The target was the plasmid stabilization system protein from Marinobacter.

Target sequence: MHPLWKVEFSQKASSDFDDIILHTAENFGQHQAERYSRLIANCIKELSEYGPLHPLARNRPELIACAQSMRIQRQGQRAKHIVFFTAVTAPTTQKILILRLLHESMDFGEHL

Starting antibody Fv: VH: EVTLKESGPALVKPTQTLTLTCTFSGFSLSFGVLSVGWIRQPPGKALEWLANIRIELIISYNPSLKNRLTISKDTSKNQVVLTMTNMDPVDTATYYCARVYKQGFDVWGQGTMVTVSS VL: DIQMTQSPSSLSASVGDRVTITCLASEDIDNNVAWYQQKPGKAPKLLIYAATKLASGVPSRFSGSGSGTDYTLTISSLQPEDFATYYCQQSHNVLLTFGGGTKVEIK

Predicted complex (target, then binder):
Amino acid sequence: MHPLWKVEFSQKASSDFDDIILHTAENFGQHQAERYSRLIANCIKELSEYGPLHPLARNRPELIACAQSMRIQRQGQRAKHIVFFTAVTAPTTQKILILRLLHESMDFGEHL
Amino acid sequence: EVTLKESGPALVKPTQTLTLTCTFSGFSLSFGVLSVGWIRQPPGKALEWLANIRIELIISYNPSLKNRLTISKDTSKNQVVLTMTNMDPVDTATYYCARVYKQGFDVWGQGTMVTVSS
Amino acid sequence: DIQMTQSPSSLSASVGDRVTITCLASEDIDNNVAWYQQKPGKAPKLLIYAATKLASGVPSRFSGSGSGTDYTLTISSLQPEDFATYYCQQSHNVLLTFGGGTKVEIK
Repeated sequence: MHPLWKVEFSQKASSDFDDIILHTAENFGQHQAERYSRLIANCIKELSEYGPLHPLARNRPELIACAQSMRIQRQGQRAKHIVFFTAVTAPTTQKILILRLLHESMDFGEHL
Repeated sequence: EVTLKESGPALVKPTQTLTLTCTFSGFSLSFGVLSVGWIRQPPGKALEWLANIRIELIISYNPSLKNRLTISKDTSKNQVVLTMTNMDPVDTATYYCARVYKQGFDVWGQGTMVTVSS
Repeated sequence: DIQMTQSPSSLSASVGDRVTITCLASEDIDNNVAWYQQKPGKAPKLLIYAATKLASGVPSRFSGSGSGTDYTLTISSLQPEDFATYYCQQSHNVLLTFGGGTKVEIK
């Protein structure tokens, strides 16, 4: 079964992912880093399946035109990071571009 | 410390499918979540990027080779596998796997030479 | 595709020389540049990432600079172990490209 939306990471989002995982490993141990990386990956999988209409997606035009956000969570338990993304539609493809993975405490406008 | 090692055939005949395996060692599965790429280098020529994978849903391919390449990741075996179809003598090269960290390939395997010849 | 034009393709220099190698990108790549050193028969080694940041264990005589489309690797005082081929690489989008390489040879 193929996903409906092709998910791509910007270079900044890829760096965000690496920073989150390494920071988690350093402060909470390797087991927690593996759990958190899986949590992030599951959210990405949901975006590939639902696209920009994901129930937890929120429009964020005040930050960037056509940008959306989705909080990382599992079974209703909210994690501290938020996925920022945009949807790109072409005649033959549907893509989600992950822009950033930011901690909830950050000034989103400053980092987007 | 993460180390990577490429394995696969040294000789492939034209039209055959090449399968290369990159095996990780030295760290737990959490480093297996980081991106891994494949890069090749024909003898005496420049480096050419082939593909990257972070997880099975986050894959990118060199567009000139896209229809010939498949990359996959098996975290239970600490392995990334690259398959390249319809091999040709121009594909003769040393093939490297490398880990992506931040904005660079920071850990490289030693490379494996693949010769495509009748 | 973003093209990386690397120059010169080769150069000859003496120990102690200041060496500069340039890469020109076909469009603005916002400092998403890495530089690699490769010795014959060996895998490349990361020197610089994000245009200016030194990778772990890399001597301070190596530095990166530039912005927009123009990027430079500098070796402030060439050492015997620095004779190698150098590559730039852009990562501005998901489609990575390398420069053609610069071979640094002993004069």

All structures and binding effects here were computed, and experiments might show something different.

The first variant combined H:p.Ile58Val and L:p.Asn93Ser and was predicted to weaken binding relative to the starting design. (H: and L: mark the heavy and light chains, each numbered sequentially; target residues have no prefix.) H:Ile58 in CDR-H2 had rested against target Phe9, while L:Asn93 in CDR-L3 only grazed Gln11. Valine is one carbon smaller and may have left a gap beside the aromatic ring, but the variant had no reliable pose to confirm this. The starting design remained the current lead.

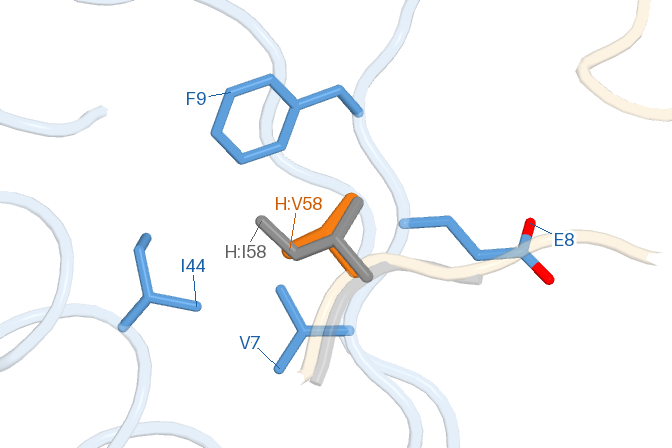
H:p.Ile58Val is shown with the old side chain in gray, the new one in orange and target Val7, Glu8, Phe9 and Ile44 in blue. Only one of the repeated predictions is pictured each time, with dashes for its possible hydrogen bonds; the discussion ignores those that don't recur across predictions.

Together, H:p.Leu34Lys, H:p.Tyr101Ala and L:p.Asn32Met were expected to hurt badly. H:Tyr101 in CDR-H3 had lain against Asp18 and Leu22 on a target helix, whereas H:Leu34 and L:Asn32 merely brushed Asp18 and Gln11, respectively. Losing the broad tyrosine ring was a plausible cause, although the variant could not be placed with confidence and the three effects were inseparable.

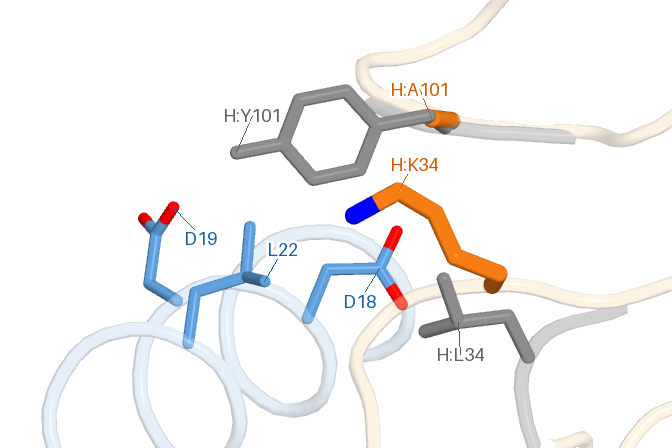
H:p.Tyr101Ala and H:p.Leu34Lys are overlaid on the earlier pose near target Asp18, Asp19 and Leu22.

The CDR-H1 pair H:p.Ser30Asp and H:p.Leu34Tyr was predicted to weaken binding greatly. H:Ser30 had sat against Gln30 and Glu34, so aspartate may have brought two negative charges together. Tyrosine could also have crowded the space near Asp18. No dependable structure was available to test either idea.

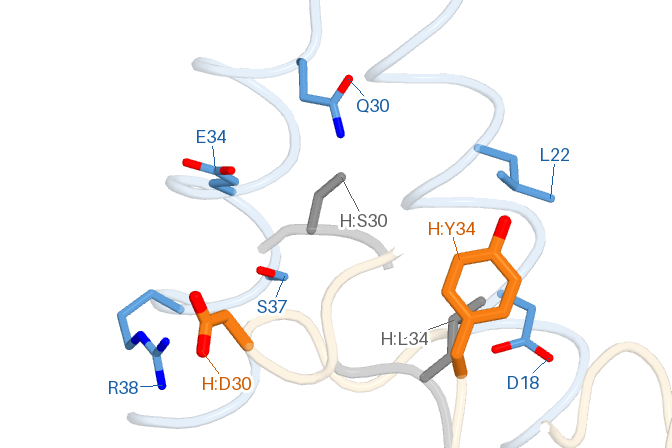
H:p.Ser30Asp and H:p.Leu34Tyr are overlaid on the earlier pose near target Asp18, Gln30 and Glu34.

A variant carrying H:p.Arg54Ala and H:p.Ile58Val was expected to hurt severely. H:Arg54 in CDR-H2 had hydrogen-bonded to the Ser14 backbone, leaned on Phe17 and formed a salt bridge with Asp18. An alanine side chain can make neither polar interaction, and valine offered less surface to Phe9. The new binding mode was uncertain, and neither mutation could be blamed alone.

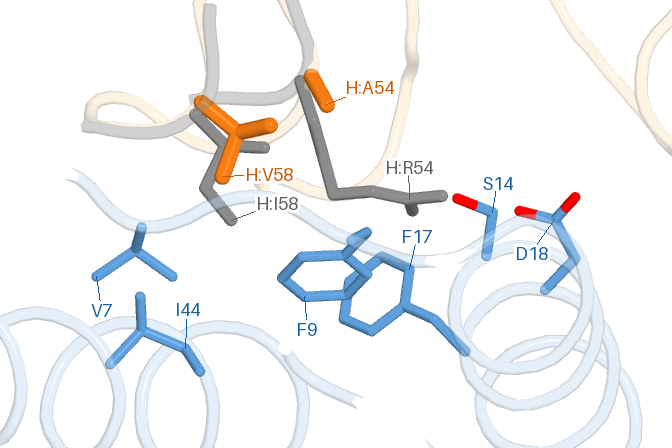
H:p.Arg54Ala and H:p.Ile58Val appear with target Phe9, Ser14, Phe17 and Asp18.

On its own, H:p.Arg54Phe was predicted to weaken binding sharply. No trustworthy pose emerged, but a rigid ring may have fitted poorly where the flexible arginine had reached Ser14 and Asp18. It would have kept the bulk while offering neither of them a polar partner.

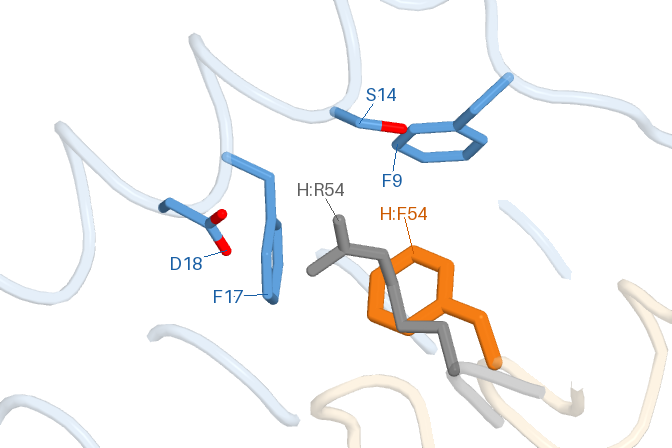
H:p.Arg54Phe is shown among target Phe9, Ser14, Phe17 and Asp18.

Combining H:p.Ser28Thr, H:p.Ser30Asp and H:p.Ile55Leu was expected to hurt a great deal. H:Ser28 had only skimmed Gln30, H:Ser30 had met Gln30 and Glu34, and H:Ile55 had covered Ala41. The new contacts could not be resolved. Aspartate beside Glu34 had now featured in two large losses, consistent with charge repulsion, though it was never tested alone.

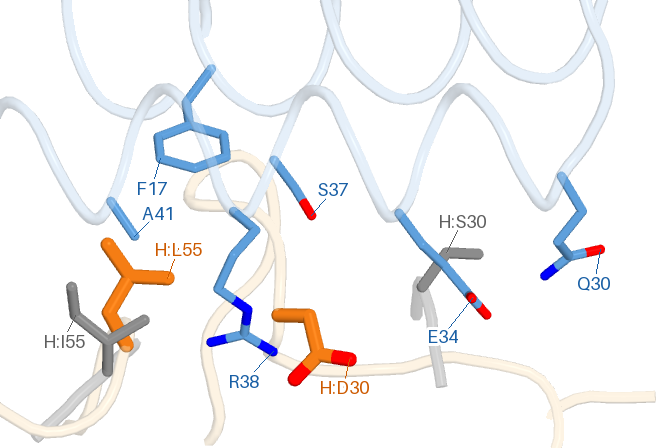
H:p.Ser30Asp and H:p.Ile55Leu are overlaid on the earlier pose near target Gln30, Glu34 and Ala41.

The single mutation H:p.Tyr101Arg was predicted to weaken binding substantially. Arginine might seem a good match for nearby Asp18 and Asp19, yet the model found no convincing arrangement for it. Read alongside the alanine variant, this suggested that the surface formed by Asp18 and Leu22 preferred a flat ring to an extra positive charge.

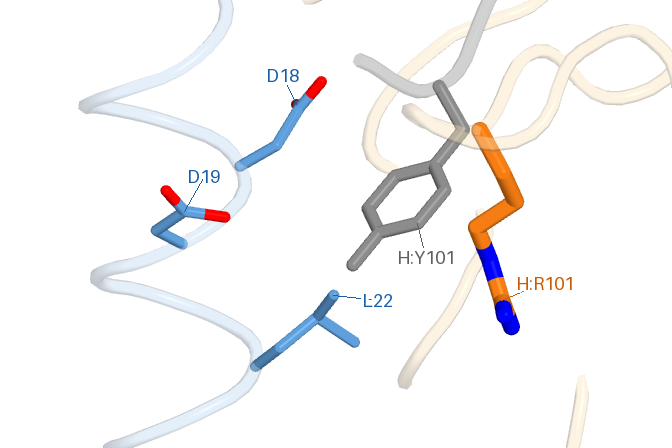
H:p.Tyr101Arg appears beside target Asp18, Asp19 and Leu22.

With H:p.Leu34Phe, H:p.Ile55Glu and H:p.Ile58Phe, binding was predicted to weaken greatly. Glutamate put a charge where isoleucine had met the nonpolar Ala41, and the phenylalanines added bulk at positions that had faced Asp18 and Phe9. Either charge burial or crowding could have been responsible, as the complex was too uncertain to distinguish them.

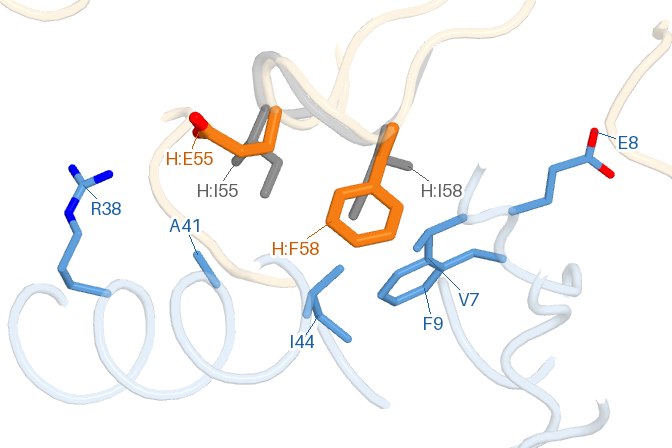
H:p.Ile55Glu and H:p.Ile58Phe are overlaid on the earlier pose near target Phe9, Arg38, Ala41 and Ile44.

The set of H:p.Gly32Glu, H:p.Arg54Phe and H:p.Ile58Val was expected to hurt. H:Gly32 had made no consistent target contact, while the other two mutations removed the salt-bridging arginine and shortened the side chain against Phe9. This variant also lacked a reliable pose, and the contacts did not explain why its loss was smaller than that of H:p.Arg54Phe alone.

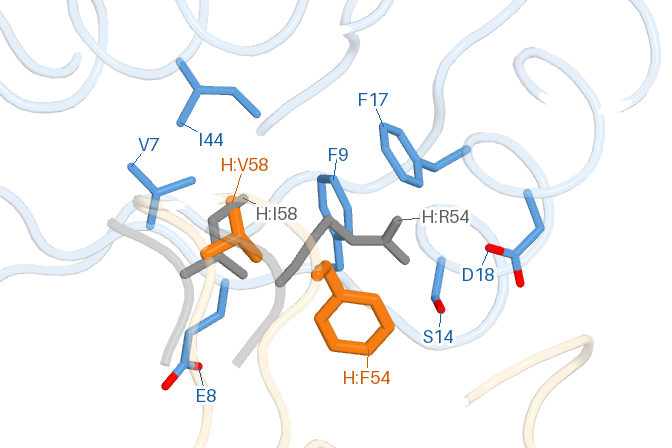
H:p.Arg54Phe and H:p.Ile58Val are shown with target Phe9, Ser14, Phe17 and Asp18.

In CDR-L3, L:p.His92Asp was predicted to leave binding about the same. Histidine and aspartate both made only glancing contact with Gln11, which probably explained the tolerance. Elsewhere, H:Gln103 gained contact with Gln11 and H:Ser30 lost its contact with Glu34. The mutation was not carried forward.

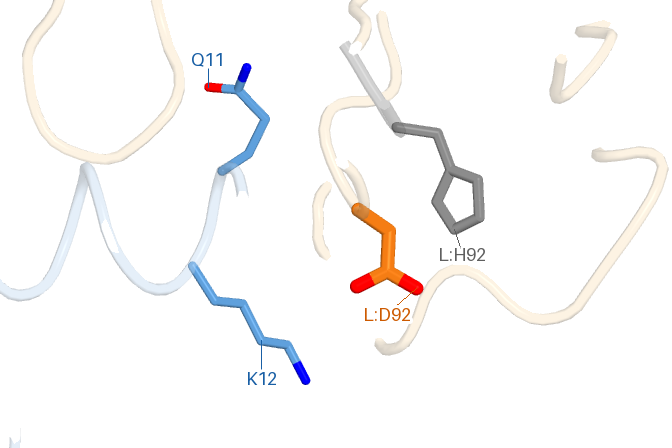
L:p.His92Asp appears next to target Gln11 and Lys12.

Introducing H:p.Leu57Ser, H:p.Lys102Ser and L:p.Val94Arg was predicted to weaken binding. H:Lys102 had formed a salt bridge with Asp19 and, through its backbone, a hydrogen bond to Asp18. H:Leu57 had lain along Lys45, and L:Val94 against Glu8. The serines may have cost both the charge pair and some packing, but without a credible pose it was unclear whether the arginine reached Glu8.

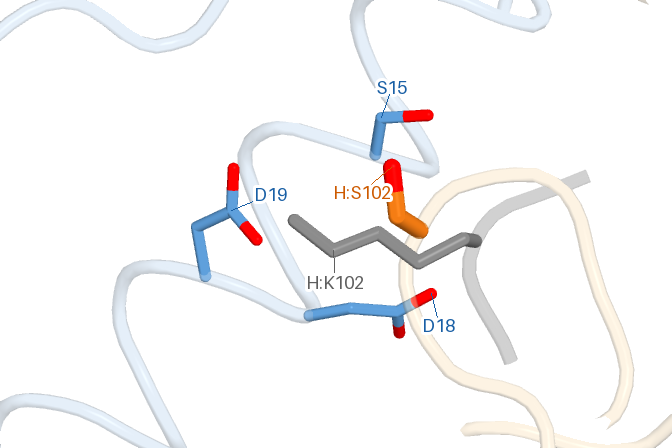
H:p.Lys102Ser is shown with target Ser15, Asp18 and Asp19.

Tested alone, H:p.Ile58Gln was expected to hurt. A polar amide replaced the branched hydrocarbon that had met Phe9. Although the resulting geometry was uncertain, the outcome suggested that this part of the target strand favored a nonpolar partner. The starting design was still the current lead.

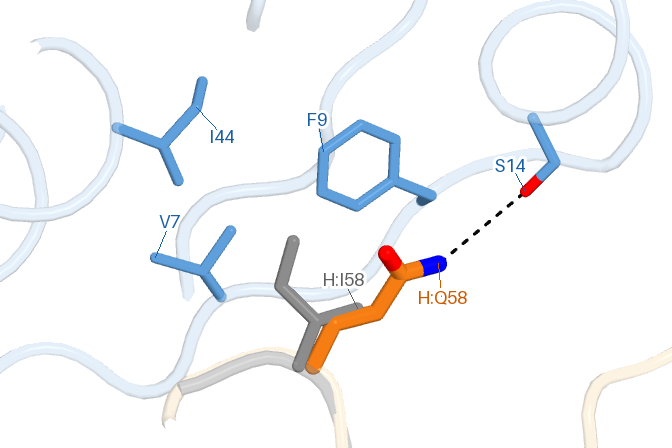
H:p.Ile58Gln appears among target Val7, Phe9, Ser14 and Ile44.

Pairing H:p.Arg54Ala with L:p.Asn32Thr was predicted to strengthen binding greatly. H:Ala54 kept contact with Phe17 but gave up the bonds to Ser14 and Asp18, and L:Thr32 brushed Lys12 where asparagine had brushed Gln11. The binder shifted: H:Ser35 now hydrogen-bonded to Asp18, H:Asn52 hydrogen-bonded to Gln11, and H:Ile55 reached Phe17. H:Ser30 lost its contact with Glu34, and H:Lys102 its backbone bond to Asp18.

The small alanine may have let the binder settle differently, with serine taking over as a partner for Asp18. However, the same alanine had fared badly alongside H:p.Ile58Val, and the threonine was never tested alone, so the gain belonged to the pair. This variant became the current lead.

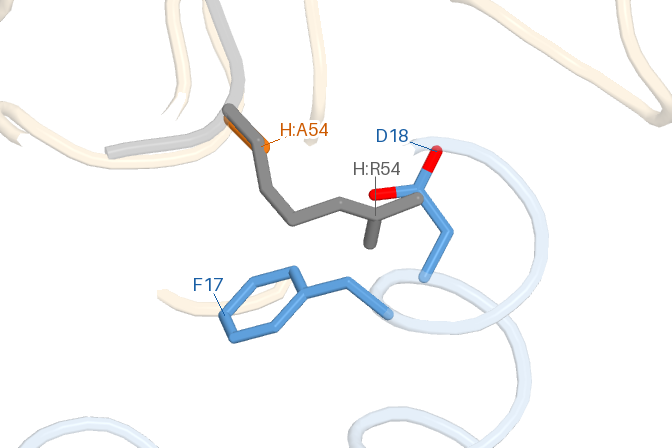
H:p.Arg54Ala is shown near target Phe17 and Asp18, with the earlier binder overlaid on the variant's pose.

Added to that lead, L:p.Ser91Gly was expected to help. Serine had pressed against Gln11, whereas glycine hardly reached it and L:Leu96 came into contact instead. H:Gln103 also exchanged its packing against Ser15 for a hydrogen bond. Removing the side chain may have given neighboring residues room to fit this helix more closely. The mutation joined the current lead.

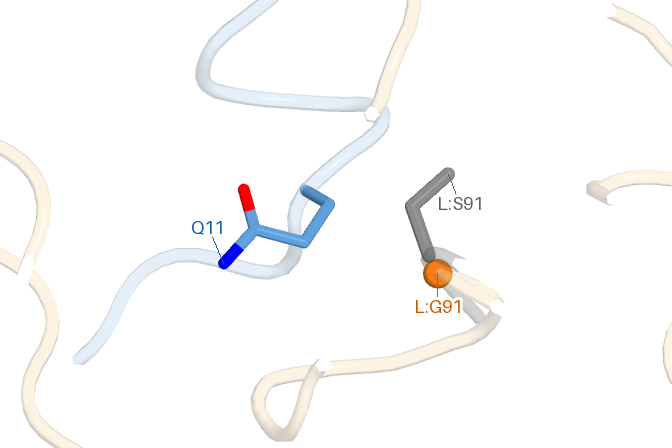
L:p.Ser91Gly appears beside target Gln11.

The combination of H:p.Gly32Phe, H:p.Ser35Lys and H:p.Ile58Val was predicted to weaken binding severely. In the current lead, H:Gly32 lay just within reach of Phe17, H:Ser35 bonded to Asp18, and H:Ile58 nestled among Phe9, Phe17 and Ile44. The variant could not be positioned reliably. Large residues may have crowded the first two sites, while valine may have underfilled the hydrophobic patch.

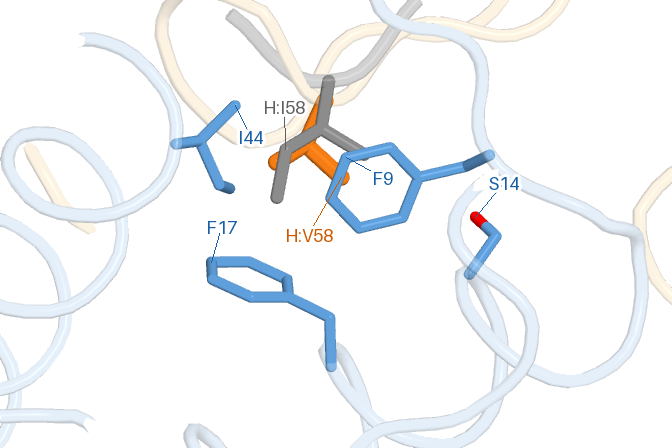
H:p.Ile58Val is shown with target Phe9, Ser14, Phe17 and Ile44.

Taken together, H:p.Gly32Glu, H:p.Ile58Val and H:p.Gln103Pro were expected to hurt badly. H:Gln103 had contacted Gln11 and Lys12 and hydrogen-bonded to Ser15. Proline has no hydrogen-bond donor and could have distorted CDR-H3, while glutamate would have brought a charge near Phe17 and valine again reduced the nonpolar surface. No firm pose emerged to separate these possibilities, and the current lead was retained.

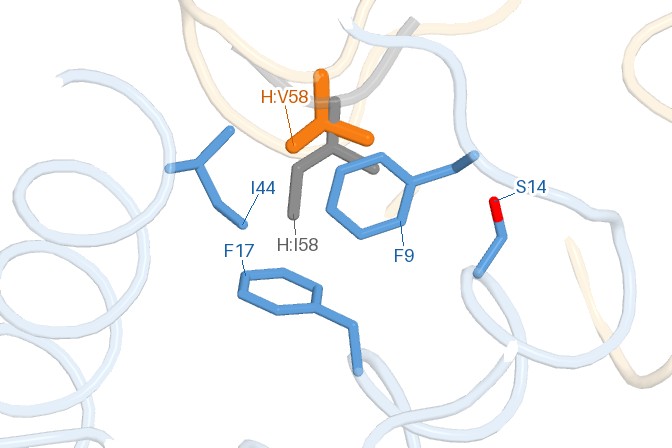
Target Phe9, Ser14, Phe17 and Ile44 are drawn around H:p.Ile58Val.

Within CDR-H2, H:p.Ala54Arg, H:p.Ile55Phe and H:p.Leu57Phe were jointly predicted to strengthen binding. Where alanine had contacted only Phe17, H:Arg54 met Phe9 and Phe17, hydrogen-bonded to both the backbone and side chain of Ser14, and formed a salt bridge with Asp18. H:Phe55 kept the Phe17 contact and added Ala41, while H:Phe57 lay against Ile44 and Lys45 in place of leucine's contact with Ala41.

The pose shifted again, bringing H:Ile58 against Val7 and Glu8 and giving H:Ile59 a backbone-to-backbone hydrogen bond with Val7. The bonds from H:Ser35 to Asp18 and from H:Asn52 to Gln11 were lost, as was the contact of H:Val33 with Ile21. Broader aromatic coverage and the restored polar network probably outweighed those losses, though no single mutation could be credited. All three were kept in the current lead.

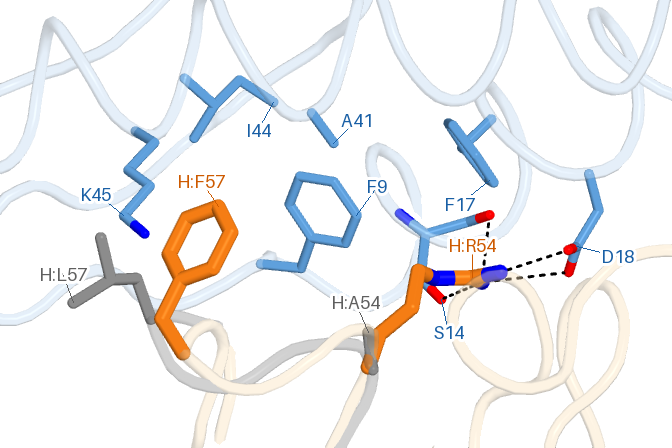
H:p.Ala54Arg and H:p.Leu57Phe are shown near target Ser14, Phe17, Asp18, Ile44 and Lys45, with the earlier binder overlaid on the variant's pose.

This last variant was the best overall, with a confidently modelled interface and much stronger predicted binding than the starting design. Because H:Arg54 had been restored, its net mutations were H:p.Ile55Phe, H:p.Leu57Phe, L:p.Asn32Thr and L:p.Ser91Gly.

Final antibody Fv: VH: EVTLKESGPALVKPTQTLTLTCTFSGFSLSFGVLSVGWIRQPPGKALEWLANIRFEFIISYNPSLKNRLTISKDTSKNQVVLTMTNMDPVDTATYYCARVYKQGFDVWGQGTMVTVSS VL: DIQMTQSPSSLSASVGDRVTITCLASEDIDNTVAWYQQKPGKAPKLLIYAATKLASGVPSRFSGSGSGTDYTLTISSLQPEDFATYYCQQGHNVLLTFGGGTKVEIK

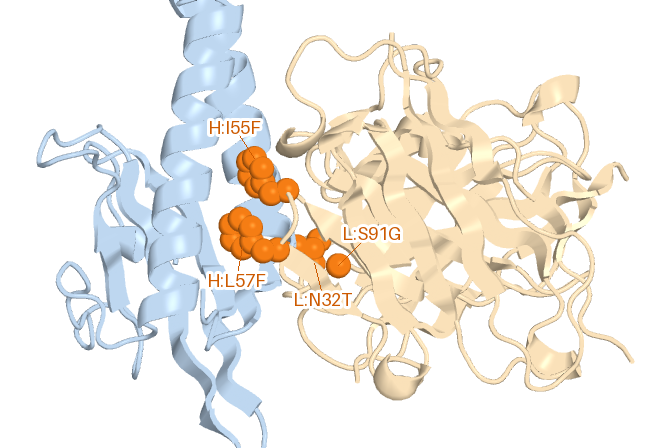
The whole final complex is shown with the target in pale blue, the binder in pale orange and the side chains that differ from the start as orange spheres.

Overall, the predictions favored a binder whose CDR-H2 covered the target's nonpolar patch of Phe9, Phe17, Ala41 and Ile44. The best arrangement used aromatic rings at H:55 and H:57, isoleucine at H:58 and a backbone bond from H:59 to Val7. The preference at H:54 depended on context: arginine linked the patch to Ser14 and Asp18 in the best design, while alanine suited a shifted pose. In CDR-H3, the favored residues were tyrosine at H:101 against Asp18, a positive charge at H:102 for Asp19, and glutamine at H:103 beside Gln11 and Ser15. Around the edge, the best design had a small, neutral hydrogen-bonding residue at H:30 for Glu34, L:Asp30 and L:Thr32 against Lys12, L:Val94 against Glu8, and a backbone bond from L:Asn93 to Gln11. Glycine at L:91 was the only predicted gain traced to a single mutation.

The predictions argued most directly against phenylalanine at H:54, glutamine at H:58 and arginine at H:101, and every variant that replaced H:Ile58 was expected to hurt. Less certainly, since they appeared only in combinations, they disfavored acidic residues at H:30 or H:55, larger side chains at H:32, H:34 or H:35, alanine at H:101, loss of the charge at H:102, and proline at H:103.